Reshaping a nanobody against an archaeal PIN domain

The target is a PIN domain-containing protein from Archaea: MSKKLSDKTKPIITDTGPLLLVLMGLYDINAIEDFKRLSSKYDSEDYDLVFQFIAKRKIIVTPQVLSEVSNFAEGLKNKFSEFIEGNRTTLEKIDEKYITKTNILASQEVIKFGFTDTSIILAAKETNALVLTDDHPLWGKCKKIGLDTMHMDEILSQKDIFKIGKR

The starting binder is a 119-residue nanobody: EVQLVESGGGLVQPGGSLRLSCAASGFTFDEYLMSWVRQAPGKGLEWVSYINIVGNHTNYADSVKGRFTISRDNSKNTLYLQMNSLRAEDTASYYCARHDAEVLGFDVWGQGTLVTVSS

Modelled complex:
Amino acid sequence: MSKKLSDKTKPIITDTGPLLLVLMGLYDINAIEDFKRLSSKYDSEDYDLVFQFIAKRKIIVTPQVLSEVSNFAEGLKNKFSEFIEGNRTTLEKIDEKYITKTNILASQEVIKFGFTDTSIILAAKETNALVLTDDHPLWGKCKKIGLDTMHMDEILSQKDIFKIGKR
Amino acid sequence: EVQLVESGGGLVQPGGSLRLSCAASGFTFDEYLMSWVRQAPGKGLEWVSYINIVGNHTNYADSVKGRFTISRDNSKNTLYLQMNSLRAEDTASYYCARHDAEVLGFDVWGQGTLVTVSS
């Protein structure tokens, strides 16, 4: 049974992992396999699939997610400036949804999920965007409370198409 | 009316070369990953190669790696497969296929073009 994952006009709120994968691939697709934080989970084919899914969609991030992506990307060391400059236009186009620390702390979610994931949950409630995450606990929480969400595995299962005929 | 139309198949001797083309129409070609898939007579489908949206990343089945080259020209809405050093086992109908962006599988196929490698 074919399942339509979401309306293509619906914005996407990304978690840290998916956003880092996309920005790294836009900077240098070969860096995905050399950057340990990503290469333990993803390869260049994963980037190709995720990028096709999010291309032409509006991307929303919270400041907490953007800060985490920056912290991980600083692991590029002396190439970090190239990562920023290569992504400058993309970063300027991404919408930022500011969730205050007061609202995060008032949410009971912060105890279990912390600041970043709670910011994603609250931003999704306010925007009705599709949450894209590679974190199963966050995905499960979003599903339980009726938020639109997609786990990266749902997109990446498409790689099985590259194995047709290998049996 | 979304269409993919393959061309360039034919009879070729072992060691020869062919270039397949796939003309796309009715959709925004540069938004999709594209693949070549083949089916040998009496056999199932075998994925051959894919190319990403911008054309800067590709991959190949082990059986064709080093002999086949996929490429695309997004300004002409055309996908290509350059096949060199052809072997008898490359005999198949070759299909151009568009990747579905949201579900596992290909959502648009061409009618195929037959490649026969025979002495």
């Amino acid at each position: 049974m074919s399942k339509k994952l979401s309306d293509k006009t619906k914005p996407i709120i990304t978690d840290t992992g998916p956003l880092l994968l996309v920005l790294m691939g836009l900077y240098d697709i070969n860096a995905i396999e050399d950057f340990k934080r990503l290469s333990s989970k993803y390869d260049s084919e994963d980037y190709d699939l995720v990028f096709q899914f999010i291309a032409k969609r509006k991307i929303i991030v919270t400041p907490q997610v953007l800060s985490e992506v920056s912290n991980f990307a600083e692991g590029l060391k002396n190439k970090f400036s190239e990562f920023i400059e290569g992504n400058r236009t993309t970063l300027e186009k991404i919408d930022e949804k500011y969730i205050t620390k007061t609202n995060i702390l008032a949410s009971q979610e912060v105890i279990k999920f912390g600041f970043t994931d709670t910011s994603i949950i609250l931003a999704a409630k306010e925007t009705n965007a599709l949450v894209l995450t590679d974190d199963h606990p966050l995905w499960g929480k979003c599903k339980k409370i009726g938020l639109d969400t997609m786990h990266m595995d749902e997109i990446l299962s498409q790689k099985d198409i590259f194995k047709i005929g290998k049996r | 009316e979304v269409q993919l139309v393959e061309s360039g198949g034919g009879l070729v001797q072992p060691g020869g070369s062919l270039r397949l083309s796939c003309a796309a129409s009715g959709f925004t070609f540069d938004e999709y990953l594209m693949s070549w898939v083949r089916q040998a007579p009496g056999k199932g489908l075998e994925w051959v190669s894919y190319i990403n949206i911008v054309g800067n990343h590709t991959n190949y089945a082990d059986s064709v790696k080093g002999r086949f080259t996929i490429s695309r020209d997004n300004s002409k809405n055309t996908l290509y497969l350059q096949m060199n050093s052809l072997r008898a086992e490359d005999t198949a109908s070759y299909y151009c296929a568009r990747h579905d962006a949201e579900v596992l599988g290909f959502d648009v196929w061409g009618q195929g073009t037959l490649v026969t490698v025979s002495s």

Residues are numbered sequentially along each chain, not by an antibody scheme. Nothing here is measured: all structures and outcomes are computed predictions.

The nanobody lies across a mostly helical surface. Its CDR2 faces an acidic patch, where Tyr50, Asn52 and His57 hydrogen-bond to target Asp48, and Asn59 to target Glu45. CDR1 rests against the target's Asp48, Leu49, Gln52 and Lys56. CDR3 reaches from target Leu5 across Phe53 to the helix bearing Gln158, Ile161 and Phe162, while framework Trp47 meets target Phe162 and Ile164. Each candidate is compared with the parent sequence, the best design up to that point.

1. N52Y and H57Q alter two CDR2 residues that hydrogen-bond to target Asp48; His57 also lies against target Ile29 and Ser44. If both swaps are applied, predicted binding drops sharply. The candidate has no reliable pose. Disrupting the bonds around Asp48 is a plausible cause, though this pair cannot apportion the blame.

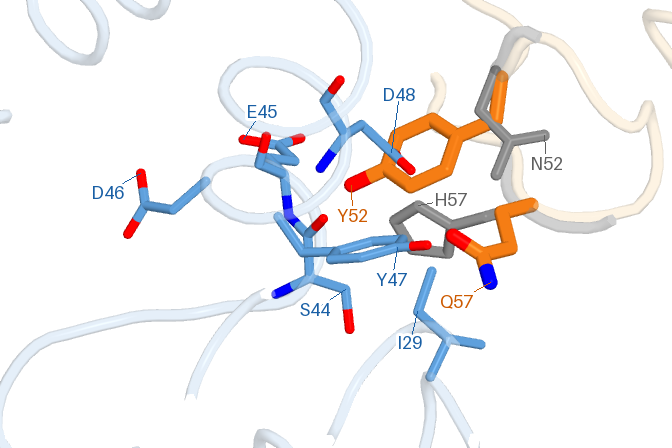
N52Y and H57Q overlaid on the parent pose near target Ile29, Ser44 and Asp48, with old side chains gray, new ones orange and target residues blue. Here and below, any dashes link polar atoms that lie close in one sampled model; some don't hold up in repeat predictions, and the text doesn't count them.

2. E31H and E102F replace two acids. In CDR1, Glu31 touches target Lys56. In CDR3, Glu102 forms a salt bridge with target Arg57, bonds to the Leu5 backbone and contacts Phe53. The expected effect on affinity is strongly detrimental. No dependable pose emerges. Both swaps remove negative charge beside basic target residues, but either could be responsible.

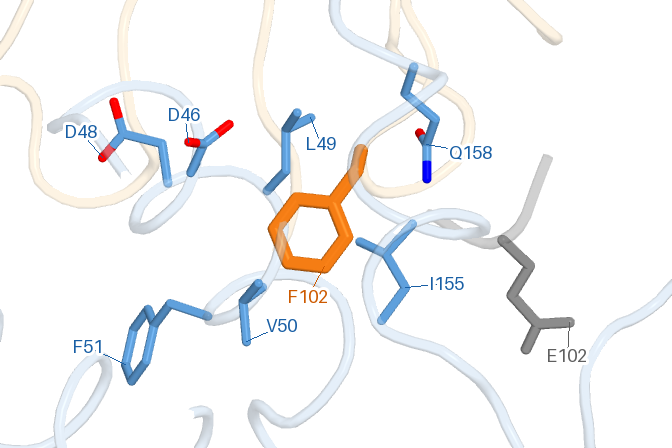
E102F overlaid on the parent pose, with target Leu49, Phe51 and Gln158.

3. N52Y alone replaces the small CDR2 amide that bonds to target Asp48. With this swap, the candidate likely ranks far below the parent sequence as a binder. Its placement is uncertain, and this swap is thus enough to undo the modelled interface. Tyrosine is probably too long to donate a hydrogen bond from where asparagine does.

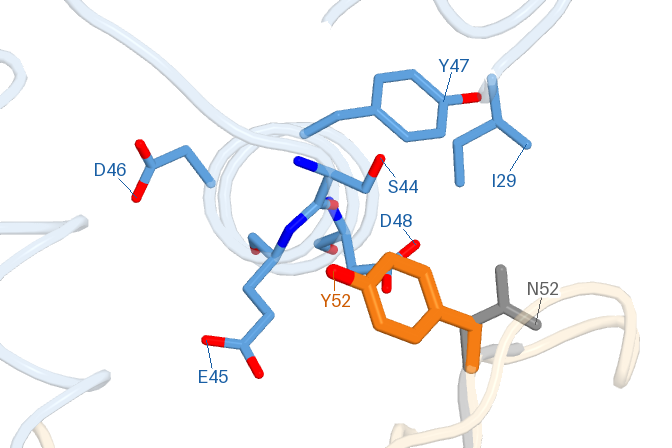
N52Y overlaid on the parent pose, with target Ser44, Glu45 and Asp48.

4. E31D shortens the CDR1 acid beside target Lys56 by one methylene. Given this swap, the model would expect improved binding. Asp31 only grazes target Gln52 and Lys56, while binder His99 gains a contact with target Ile161. The charge is preserved, but the contacts do not clearly explain the gain. This candidate becomes the parent sequence.

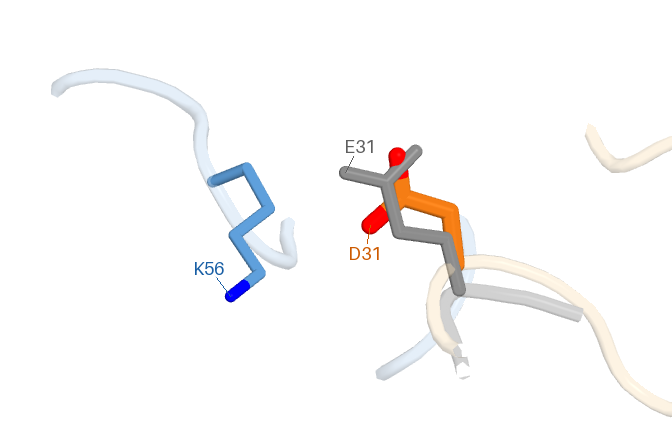
E31D beside target Lys56.

5. H57L and V103D change CDR2 and CDR3. His57 bonds to target Asp48 and rests on Ile29 and Ser44, whereas Val103 just brushes target Lys3 and Gln158. If these swaps are applied, binding is predicted to fall steeply. No convincing pose is found. Leucine cannot supply histidine's hydrogen bond, although the new charge at 103 may also contribute.

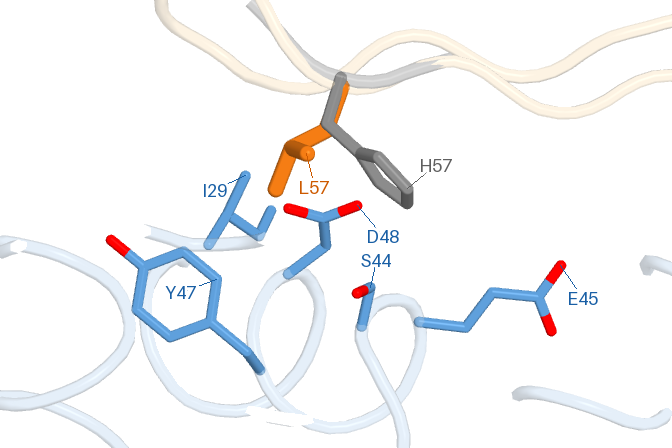
H57L overlaid on the parent pose, with target Ile29, Ser44 and Asp48.

6. L33V trims the CDR1 leucine that nestles against target Asp48, Leu49 and Gln52. The predicted effect on affinity is severely detrimental. The model cannot place the candidate with confidence. Valine is also hydrophobic but has one carbon fewer, so it may leave this central space underfilled.

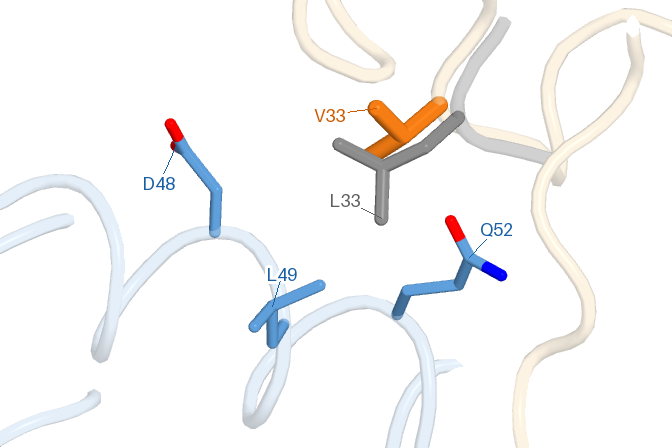
L33V with target Asp48, Leu49 and Gln52.

7. L33K puts a charge in place of that same leucine, and N59I replaces the CDR2 amide bonded to target Glu45. With both swaps, the candidate likely binds far more weakly than the parent sequence. The pose is unresolved. Burying lysine near target Leu49 could be costly, as could losing the Glu45 bond.

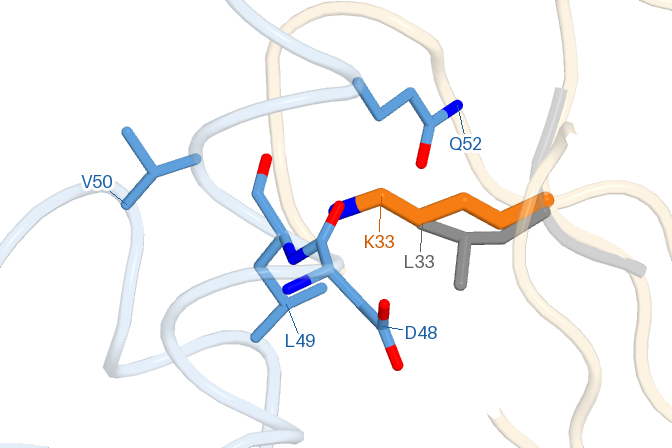
L33K overlaid on the parent pose, with target Asp48, Leu49 and Gln52.

8. Y32Q replaces a CDR1 ring that skims target Lys8 and Gln52, and I53Y enlarges a CDR2 residue resting on target Gln52. Given these swaps, the model would expect greatly diminished binding. Yet Gln32 bonds to target Gln52, and Tyr53 bonds to target Tyr47 and lies against Phe51. Binder His57 shifts its packing from target Asp48 to Glu45, which may signal a disturbed CDR2, but the contacts leave so large a loss unexplained.

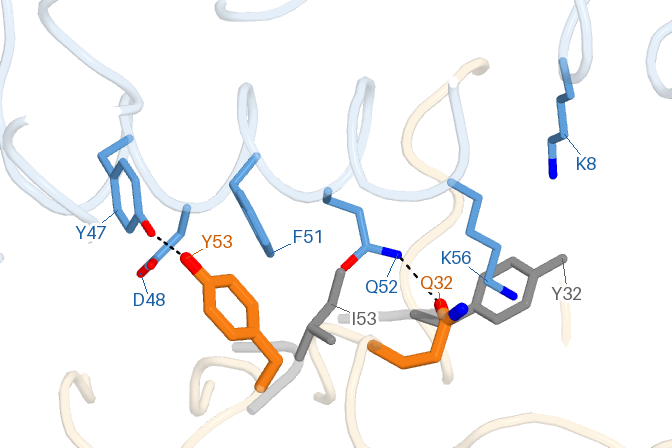
Y32Q and I53Y with target Tyr47, Phe51 and Gln52.

9. Y50N removes a CDR2 ring that contacts target Glu45, Asp48 and Phe162 and hydrogen-bonds to Asp48. If it is applied, predicted binding goes down sharply. No trustworthy pose remains. Asparagine can donate a hydrogen bond, but probably lacks the reach and surface to bridge these two target helices.

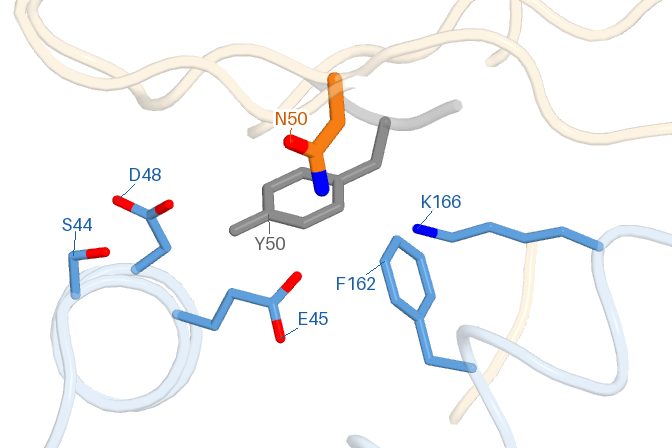
Y50N with target Glu45, Asp48 and Phe162.

10. D100E lengthens a CDR3 acid that lightly touches target Gln52 and Gln158. The expected effect on affinity is detrimental. Glu100 keeps those faint contacts and adds an equally faint one with target Lys8. They offer no clear reason for the decline; aspartate may better support the loop's shape.

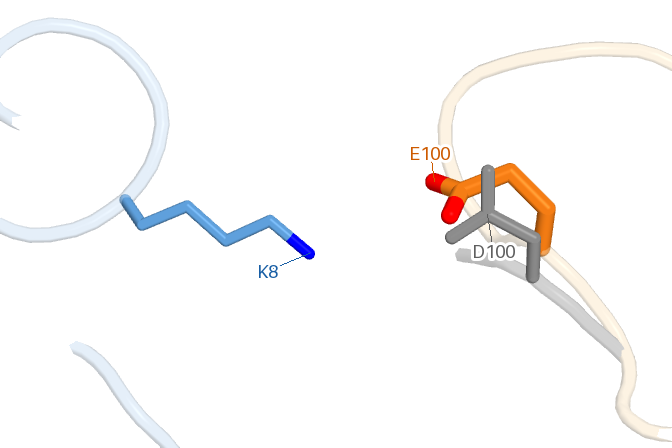
D100E near target Lys8.

11. Y50F keeps the ring that meets target Glu45 and Phe162 but deletes the hydroxyl beside Asp48. With this swap, the candidate likely ranks far below the parent sequence as a binder. Its position on the target is uncertain. Together with Y50N, this suggests that the site needs a hydrogen-bond donor held at tyrosine's full reach.

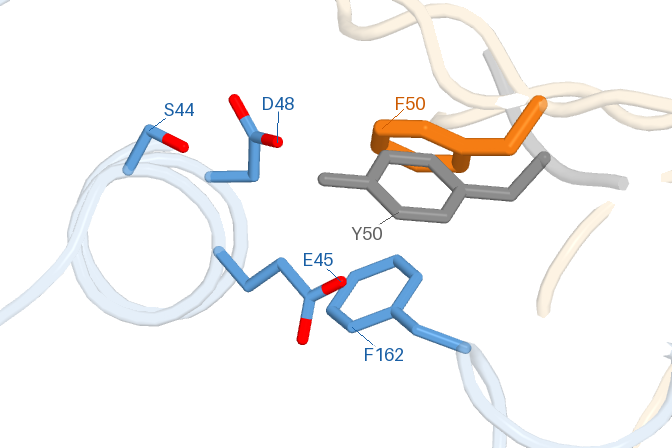
Y50F with target Glu45, Asp48 and Phe162.

12. E102Y and L104R both alter CDR3. Glu102 contacts target Leu5 and Phe53 and pairs with Arg57, while Leu104 leans on target Gln158. Given the two swaps, the model would expect improved binding. Tyr102 gives up the salt bridge but spreads across target Ser6, Lys8, Phe53 and Arg57, bonding to the Phe53 backbone and, through its own backbone, to that of Leu5. Arg104 bonds to target Ser2 and Ser157. Either could drive the gain. Phenylalanine lacks the hydroxyl for the Phe53 bond, though its earlier pairing with E31H clouds that comparison. Both swaps join the parent sequence.

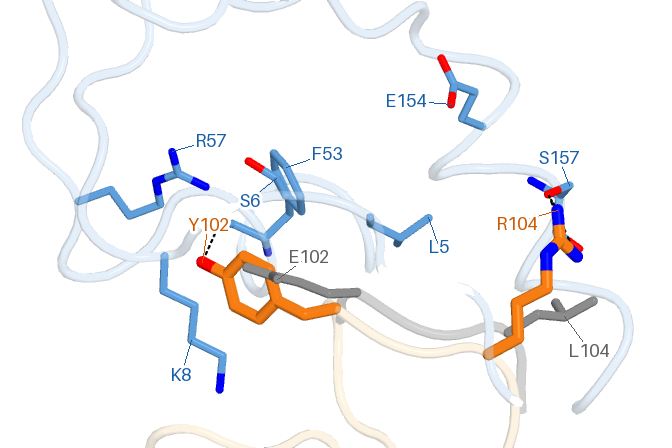
E102Y and L104R with target Leu5, Phe53, Arg57 and Ser157.

13. A101V enlarges a CDR3 alanine that touches target Gln52 and Phe53 and bonds through its backbone to Gln158. If it is applied, predicted binding goes up. Val101 keeps those contacts, presses against Gln158 and adds a backbone bond to Gln52. Its extra methyl groups probably fill spare room between the helices. The swap is carried forward.

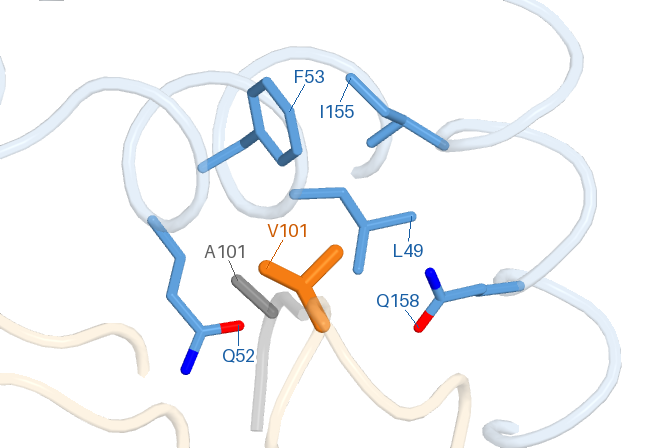
A101V with target Gln52, Phe53 and Gln158.

14. Y102D exchanges the CDR3 ring that covers target Ser6, Lys8 and Phe53 and now bonds to Arg57 for a short acid. The predicted effect on affinity is detrimental. Asp102 retains the Leu5 backbone bond and touches Lys8 and Phe53, but loses the Ser6 contact and the bonds to Phe53 and Arg57. Negative charge apparently cannot substitute for tyrosine's reach.

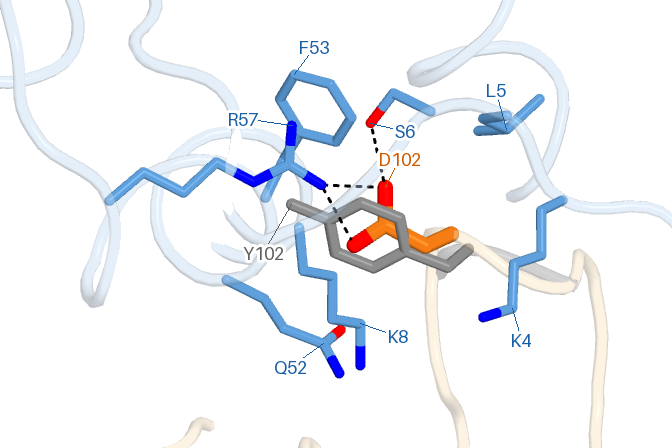
Y102D with target Leu5, Lys8, Phe53 and Arg57.

15. L33I and I53L exchange isomers in CDR1 and CDR2. Leu33 now rests on target Asp48, and Ile53 on target Phe51 and Gln52. With both swaps, the candidate likely ranks above the parent sequence as a binder. Ile33 adds target Leu49, as does Val101, while Leu53 keeps its predecessor's partners. Unlike valine, isoleucine preserves leucine's volume, so the fit may be refined without leaving a gap. Neither swap can be credited alone, and both are kept.

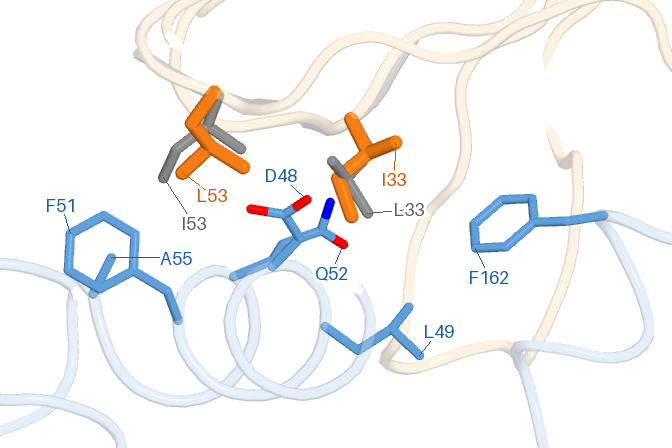
L33I and I53L with target Asp48, Leu49, Phe51 and Gln52.

The best design carries E31D, L33I, I53L, A101V, E102Y and L104R, and is predicted to bind far better than the start, with a confidently modelled interface: EVQLVESGGGLVQPGGSLRLSCAASGFTFDDYIMSWVRQAPGKGLEWVSYINLVGNHTNYADSVKGRFTISRDNSKNTLYLQMNSLRAEDTASYYCARHDVYVRGFDVWGQGTLVTVSS

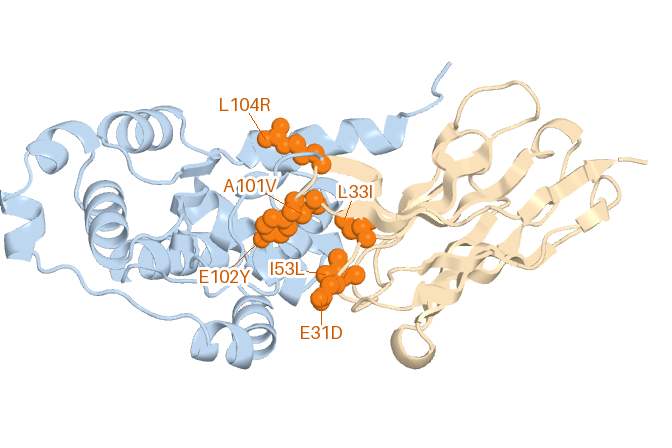
The whole final complex, with the target pale blue, the binder pale orange and side chains that differ from the start as orange spheres.

The predictions favor a binder that surrounds target Asp48 with well-placed hydrogen-bond donors. Tyr50 and Asn52 have the firmest support, since single swaps at either are very costly. His57, and Asn59 opposite target Glu45, also seem worth keeping, though each is changed only alongside another residue.

Beside this polar cluster, the predictions favor closely fitted aliphatic side chains: isoleucine or leucine at 33 against target Leu49, leucine or isoleucine at 53 against target Phe51, and valine at 101 between target Gln52, Phe53 and Gln158. Binder Trp47, His99 and Phe106 cover target Ile161 and Phe162 but are untested.

Toward the edges, the preferred residues are Asp31, which ends in a salt bridge with target Lys56, and Tyr102, which offers both a ring and a hydroxyl near target Phe53 and Arg57. Arg104 accompanies that tyrosine, with its own contribution unresolved. The changes to avoid are removing donors around target Asp48, adding bulk at 52, shrinking 33, lengthening Asp100 and putting a short acid at 102.